The starting design was an 85-residue, three-helix minibinder that lay with its first two helices against phloem sap 13 kDa protein 1 from Cyperoideae. All structures and effects on binding were computed predictions, not measurements.

Target sequence: MAPFPNSVKAPKKLQNPFFSQQKKKKKKKKEPKPDLNRAKMADHGNVVVVSSTQHFKEKVEEAKGANKLVVIDFTATWCPPCRFIAPVFEALSKQFPDVVFLKVDVDEQKEVAQEYEVSAMPTFAFLKDGVKIDEIVGADKTSLETKVVQYATSV

Starting design: SLEEFKEELKEFEEAMKKKIKKVKKKGEKDKWDRKLLENRLASAKEDLEVWKEEMEESGLSEEEIEEFIKLYKKVYKKLIKLFKQ

The predicted pose of the binder on its target:
């Protein structure tokens, strides 16, 4: 596996989906399905949540064969910046459907996280042809947006 | 709202307590996992700036943000104490 070239900036604009609509008294809060907000908070857009080392490898090989950019979000439940930037990652996954967005929980997928030498969270890795071409360490929304645009539209 | 951010902080505190207990139970067996946790605890100031940005974007007042910051500092103090004990 190999590292990668440089980054480009992307615009910001995404809202934190953690905000419960029920507290804002917006509208139809009375939907009695009390766990509806939890289900919405689990909405990952077009993000693939990696369930095993093999699942990760399969997704990377599929993307390689299809000549698609892969963006990996290395995250943890005990990482608040990870939660705040997750909506940006999810929104980008909808904006760039030809890019593969993977979410890797460092506690559940320790082998993958160790292979990529993750030392802090969030870390975003960018892969082309199965090779890491760039990374972002930290919850830098602008850098994430910029680099996804850069690599997704780059020929 | 401030209440939503306080609830998020409470969830973070509980997740961190669980992680701290797991790392302490493993001792020296998983240095990488321990280092990740240490890095998170050491980044309290940088993390606070991210929380502040989210609160500002959500329209919280300066008074509400300062109230949160006081609570945030107390939570981190507890977590660091738990890790060191």
């Amino acid at each position: 596996m190999a590292p990668f070239p440089n980054s480009v900036k992307a615009p910001k604009k995404l809202q934190n989906p953690f905000f419960s609509q029920q507290k804002k008294k917006k509208k139809k809060k009375k939907e009695p399905k009390p766990d509806l907000n939890r289900a919405k908070m689990a909405d990952h857009g077009n993000v693939v949540v990696v369930s095993s080392t093999q699942h990760f490898k399969e997704k990377v090989e599929e993307a390689k064969g299809a000549n698609k950019l892969v963006v990996i979000d290395f995250t943890a439940t005990w990482c608040p910046p990870c939660r705040f930037i997750a909506p940006v990652f999810e929104a980008l996954s909808k904006q760039f459907p030809d890019v593969v967005f993977l979410k890797v929980d460092v506690d559940e997928q320790k082998e993958v996280a160790q292979e990529y030498e993750v030392s802090a969270m969030p870390t975003f890795a960018f892969l082309k042809d199965g090779v890491k071409i760039d990374e972002i360490v930290g919850a830098d929304k602008t850098s994430l947006e910029t680099k996804v645009v850069q690599y997704a539209t780059s020929v | 709202s401030l209440e939503e951010f306080k609830e998020e902080l409470k969830e973070f505190e509980e997740a961190m307590k669980k992680k701290i207990k797991k790392v302490k139970k493993k001792g020296e067996k998983d240095k990488w996992d321990r280092k990740l946790l240490e890095n998170r605890l050491a980044s309290a100031k940088e993390d606070l700036e991210v929380w502040k940005e989210e609160m500002e974007e959500s329209g919280l007042s300066e008074e509400e943000i300062e109230e949160f910051i006081k609570l945030y500092k107390k939570v981190y103090k507890k977590l660091i104490k738990l890790f060191k004990q």

Binder F12, M16 and R40 gathered around target W78, while binder V50, W51 and E54 covered target F84. Between these patches, binder D47 rested on target P81. Binder W32, N39 and R40 hydrogen-bonded to the backbone of a target loop at V118, S119 and M121, respectively, with binder L36 packed alongside. Salt bridges reached target R83, D107, K110 and K141. Each mutant was made from the best design so far, called the parent.

The binder with E4→V and W51→L was predicted to match the parent. In a shifted pose, V4 on helix 1 picked up target K30. Leucine at 51 touched target P80 and F84 just as tryptophan had, suggesting that the large ring was dispensable. The starting design remained the parent.

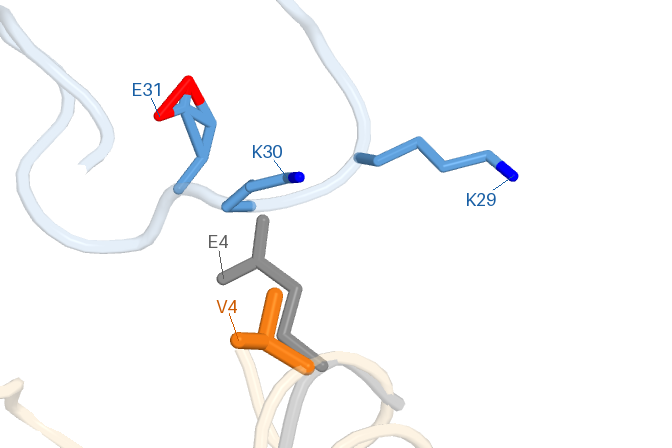
E4→V near target K29, K30 and E31, with the old binder laid onto the new pose; the old side chain is gray, the new one orange and target residues blue. The close-ups each come from a single predicted structure, whose polar contacts are dashed; the text follows the consensus of the predictions, so the two can differ.

Introducing F12→A and Y76→H gave tighter predicted binding. F12 on helix 1 had spanned target W78 and P80, whereas alanine touched only P80, and the binder shifted. Position 76 on helix 3 stayed out of the interface. Less bulk at 12 may have allowed better seating, though neither mutation was tested alone. Both were carried forward.

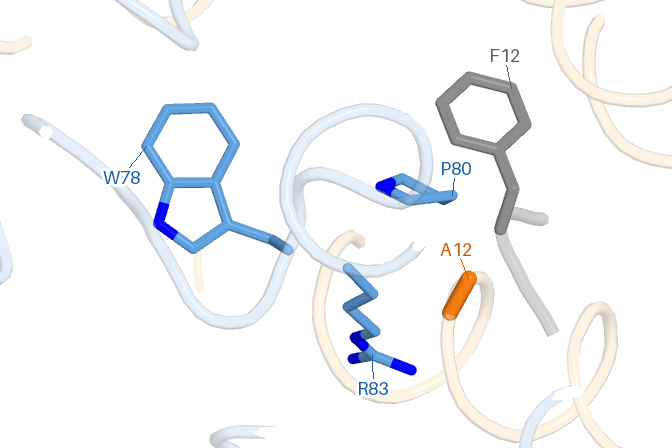
F12→A beside target W78, P80 and R83.

After W32→M, D47→M, V50→L and W51→Y, the modelled binder held the target far more loosely than the parent did. Methionine at 32 kept target A113 and Q114 but lost K110 and the hydrogen bond to V118. M47 put a nonpolar chain on target P80 and P81, L50 kept valine's partners, and Y51 lost target P80. The damage could not be assigned among these helix 2 mutations, and all were dropped.

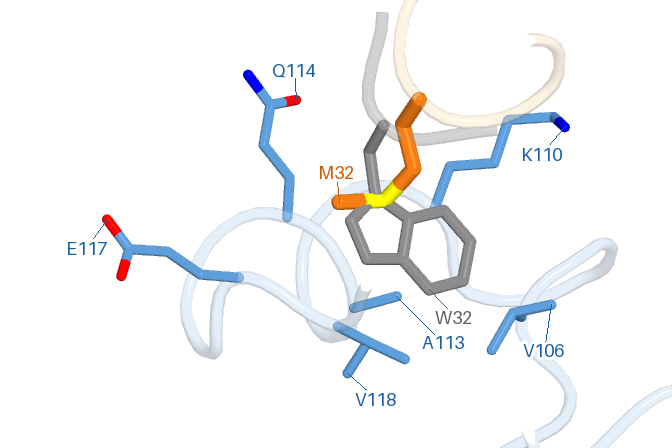
W32→M among target K110, A113, Q114 and V118.

The binder with E7→R, M16→G, K31→P and W51→A was predicted to outbind the parent, and replaced it. Positions 7 and 31 made no lasting target contact. G16 only grazed target W78, where methionine had packed, and A51 kept target F84 but left P80. As the pose moved, binder V50 and E54 came off target F84 and binder F5 arrived there, while binder A12 and A15 reached target W78 and T77, respectively. Trimming large side chains plausibly let helix 1 settle closer.

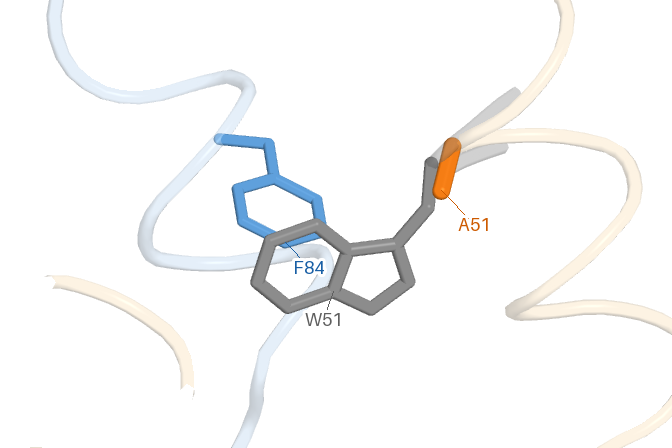
W51→A beside target F84, with the old binder laid onto the new pose.

Introducing L9→E and N39→H made predicted binding much looser, and the parent was kept. L9 had brushed target P80, and N39 had hydrogen-bonded to the backbone of target S119. The mutant could not be placed reliably, so its contacts were unknown. A charge at a nonpolar position or a disrupted backbone bond could each have been responsible.

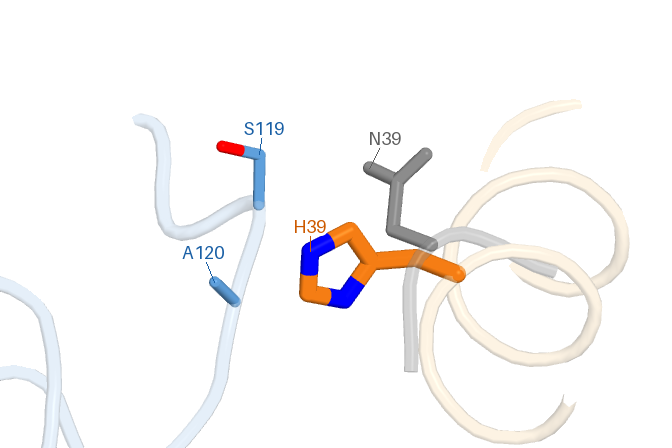
N39→H near target S119 and A120.

After A12→I, G16→F, R40→Y and E53→I, the binder was expected to hold on more loosely than the parent. I12 extended to target R83, F16 packed against target W78, and I53 reached target K141. Tyrosine at 40 stayed on target W78 but gave up arginine's hydrogen bond to the target M121 backbone. That loss, or renewed crowding around the target tryptophan, may have outweighed the added packing. Nothing was kept.

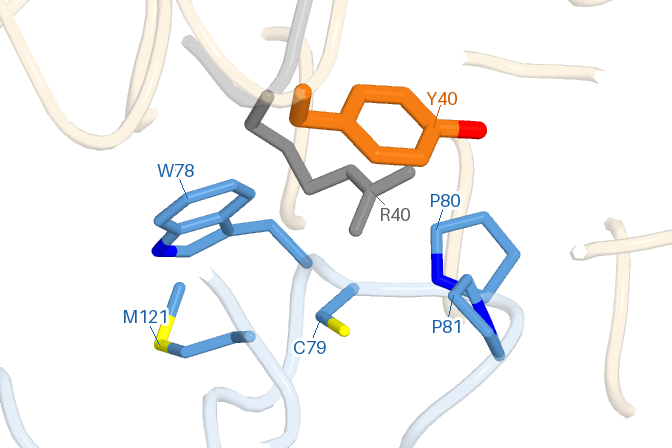
R40→Y among target W78, C79, P80, P81 and M121.

The binder with L36→M and F68→L fell far short of the parent in the prediction and was set aside. L36 had fitted against target V106, V118 and S119; methionine traded V106 for M121 in a shifted pose. On helix 3, leucine at 68 lost the contact that phenylalanine had made with target F84. Both mutations preserved hydrophobicity, so shape and reach probably mattered at one or both sites.

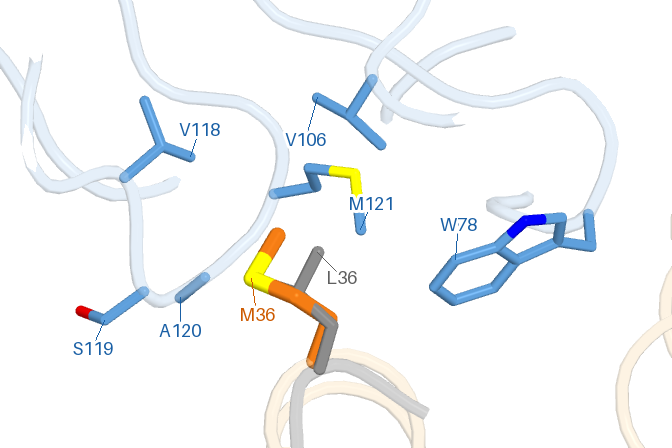
L36→M among target V106, V118, S119 and M121.

Introducing A15→G, L36→V, D47→L and E53→D gave much looser computed binding, with no trustworthy pose to inspect. In the parent, which was retained, A15 touched target T77 and W78, L36 lay by target V106, D47 met target P81, and E53 had no steady partner. Glycine might have destabilized helix 1, valine might have been too short, or the aspartate at 47 might have been missed.

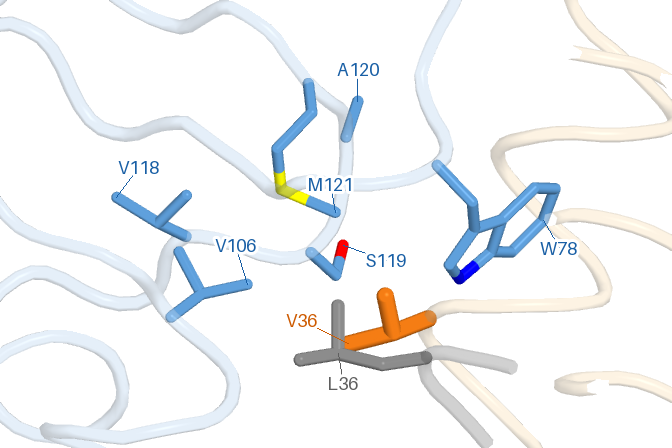
L36→V near target W78, V106, V118 and S119.

After R40→K and E54→F, the modelled binder held the target more tightly than the parent did. Lysine gave up arginine's contacts with target C79 and P81 but kept W78 and the backbone hydrogen bond to M121. E54 had no steady partner in the parent, whereas phenylalanine packed against target F84, I85 and K141. Covering that largely nonpolar patch seemed the likelier source of the gain, although the mutations were not separated. This mutant became the parent.

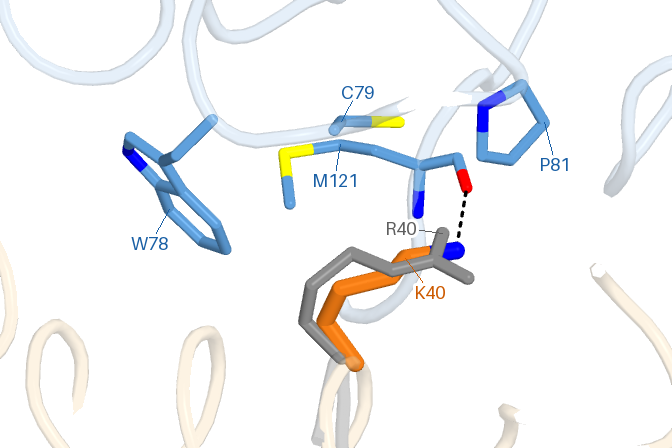
R40→K beside target W78, C79, P81 and M121.

The binder with E11→Q, A12→L, A15→H and D47→A was predicted to underperform the parent by a wide margin. Q11 replaced a salt bridge to target R83 with a hydrogen bond. L12, H15 and A47 kept their predecessors' partners, but the pose moved and binder F68 left target F84. Bulkier side chains facing target W78 may have displaced the binder. The parent stayed.

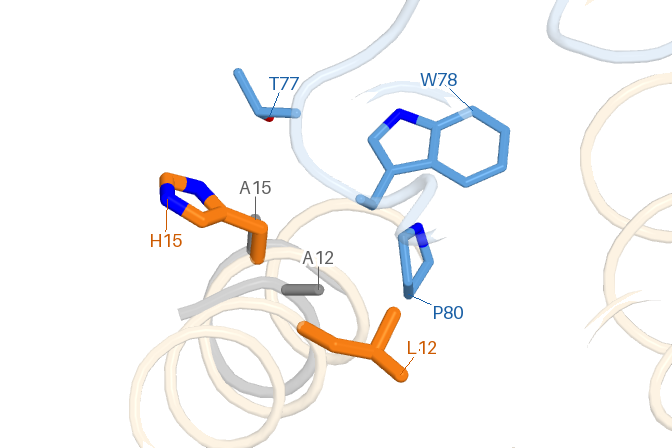
A12→L and A15→H near target T77, W78 and P80, with the old binder laid onto the new pose.

Introducing F5→E, K40→R, F54→H and F68→A loosened predicted binding sharply, and none was kept. Three phenylalanines around target F84 went at once: E5 hardly reached it, A68 lost it, and H54 held it but let go of target I85 and K141. R40 regained target C79 and P81 and kept the backbone bond. Dismantling the nonpolar cluster was the likeliest cause, even though binder V50 and Y72 moved onto target F84.

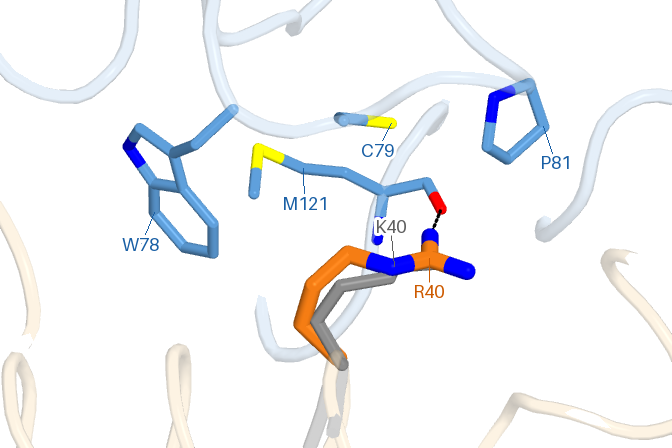
K40→R beside target W78, C79, P81 and M121.

After E11→I, D30→A, V50→I and A51→D, the computed grip was looser than the parent's, and the mutant was dropped. I11 still touched target R83 but without a salt bridge, and A30 in the binder's loop lost the bridge to target K110. I50 packed against target A139, while D51 set a carboxylate against target F84. Fewer ion pairs and a charge beside an aromatic ring were both plausible costs.

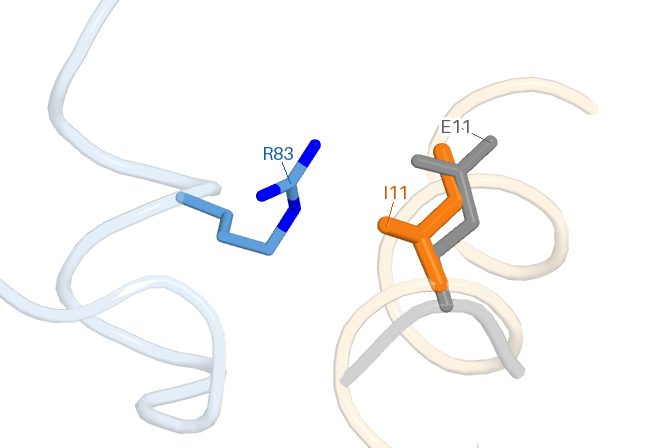
E11→I beside target R83.

The binder with W32→F and L79→W came out level with the parent in predicted binding and did not replace it. Phenylalanine kept target K110, A113 and Q114 but, lacking the indole NH, lost the hydrogen bond to V118. W79 on helix 3 newly reached target P80, and binder D33 lost its bridge to target K110. These effects were apparently small or offsetting.

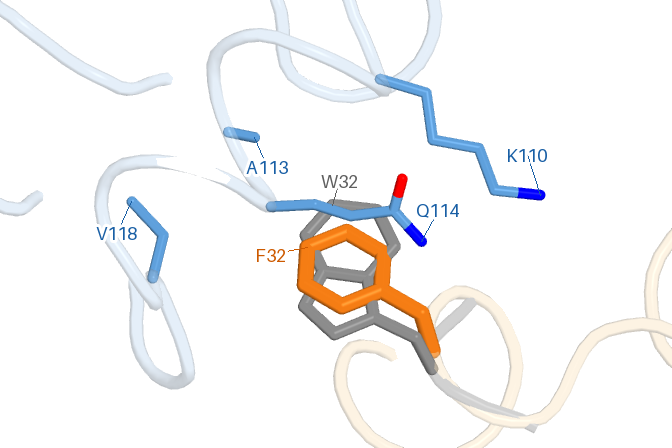
W32→F among target K110, A113, Q114 and V118, with the old binder laid onto the new pose.

Introducing W32→F, D33→G, V75→I and Q85→S left predicted binding steady and the parent in place. F32 retained only target A113 and Q114, and positions 75 and 85 stayed off the target. D33 had paired with target K110 while sitting near the like charge of target D107, so glycine removed an attraction and a repulsion that may have roughly cancelled.

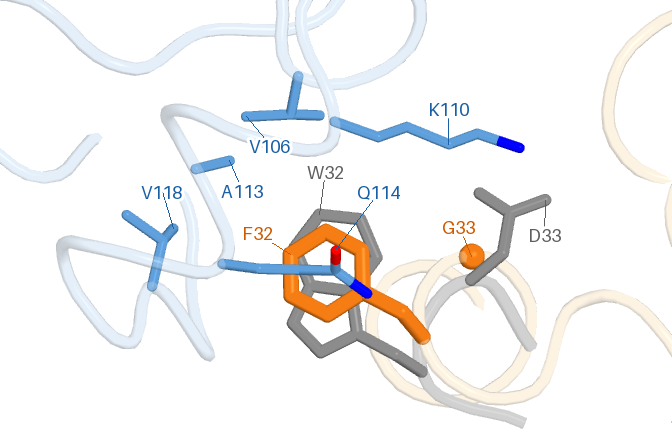
W32→F and D33→G near target K110, A113 and Q114, with the old binder laid onto the new pose.

After L9→I, E11→L, A15→V and E57→A, the binder was modelled as holding on more loosely than the parent, which was kept. I9 made fuller contact with target P80, and V15 touched target T77 and W78 as alanine had. L11 and A57 gave up salt bridges to target R83 and K141, respectively. The lost charge pairs could have contributed, as could placing two β-branched residues, which suit helices less well, in helix 1.

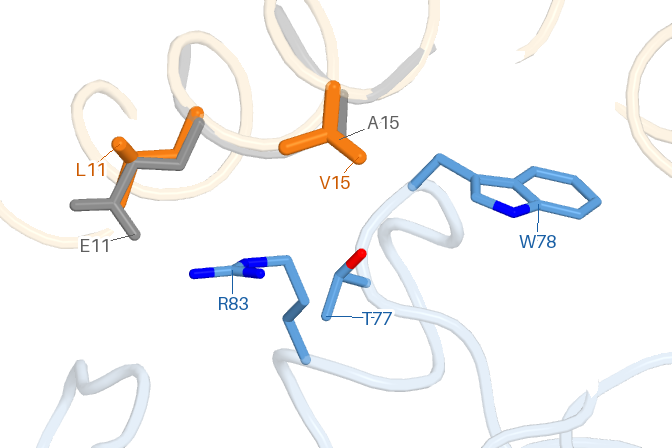
A15→V and E11→L near target T77, W78 and R83, with the old binder laid onto the new pose.

The binder with F5→L, E11→L, D47→N and Y72→F was predicted to bind far more weakly than the parent and was discarded. L5, N47 and F72 still met target F84, P81 and P80, respectively, and L11 lay against target R83 without the salt bridge. The contacts did not explain so large a drop.

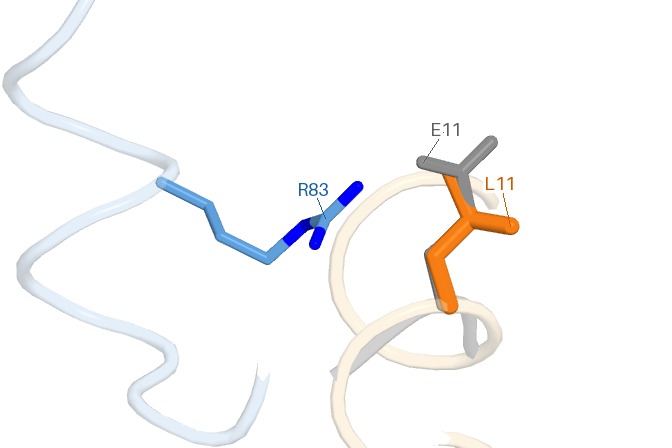
E11→L beside target R83, with the old binder laid onto the new pose.

Introducing E11→L and W32→F left computed binding about the same, so the parent stood. L11 exchanged the salt bridge to target R83 for packing, and F32 kept target A113 and Q114 while losing K110 and the bond to V118. Neither polar interaction appeared essential. The earlier losses involving E11→L therefore probably depended on the accompanying mutations.

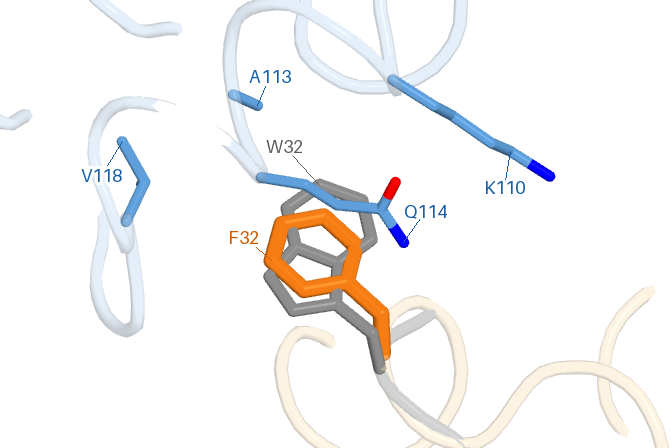
W32→F near target K110, A113, Q114 and V118, with the old binder laid onto the new pose.

The best design carried E7→R, F12→A, M16→G, K31→P, R40→K, W51→A, E54→F and Y76→H, and was predicted to bind far better than the start, with a confidently modelled interface.

Final design: SLEEFKRELKEAEEAGKKKIKKVKKKGEKDPWDRKLLENKLASAKEDLEVAKEFMEESGLSEEEIEEFIKLYKKVHKKLIKLFKQ

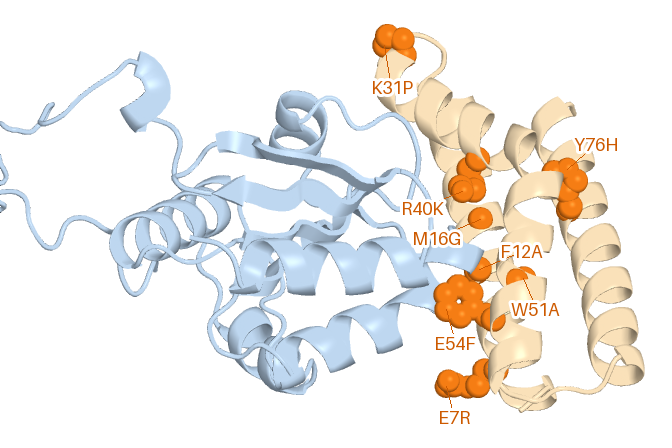
The final complex, with the target pale blue, the binder pale orange and side chains that differ from the start as orange spheres.

Overall, the predictions favored different treatment of the target's two key aromatic residues. Target F84 was best surrounded by phenylalanines at binder 5, 54 and 68, with a small, uncharged alanine at 51. Target W78 was best faced by small residues at binder 12, 15 and 16, with K40 lying against it and donating a hydrogen bond to the target M121 backbone. Along that target loop, the favored binder had leucine at 36, asparagine at 39 and an aromatic ring at 32, either tryptophan or phenylalanine. The salt bridges from binder 11 and 33 appeared optional.

The predictions disfavored added bulk on helix 1 opposite target W78, and charges or lost rings around target F84. Every mutant that replaced binder L36, or binder D47 beside target P81, also had much weaker predicted binding. Because mutations always came in groups, each of these preferences remained an inference.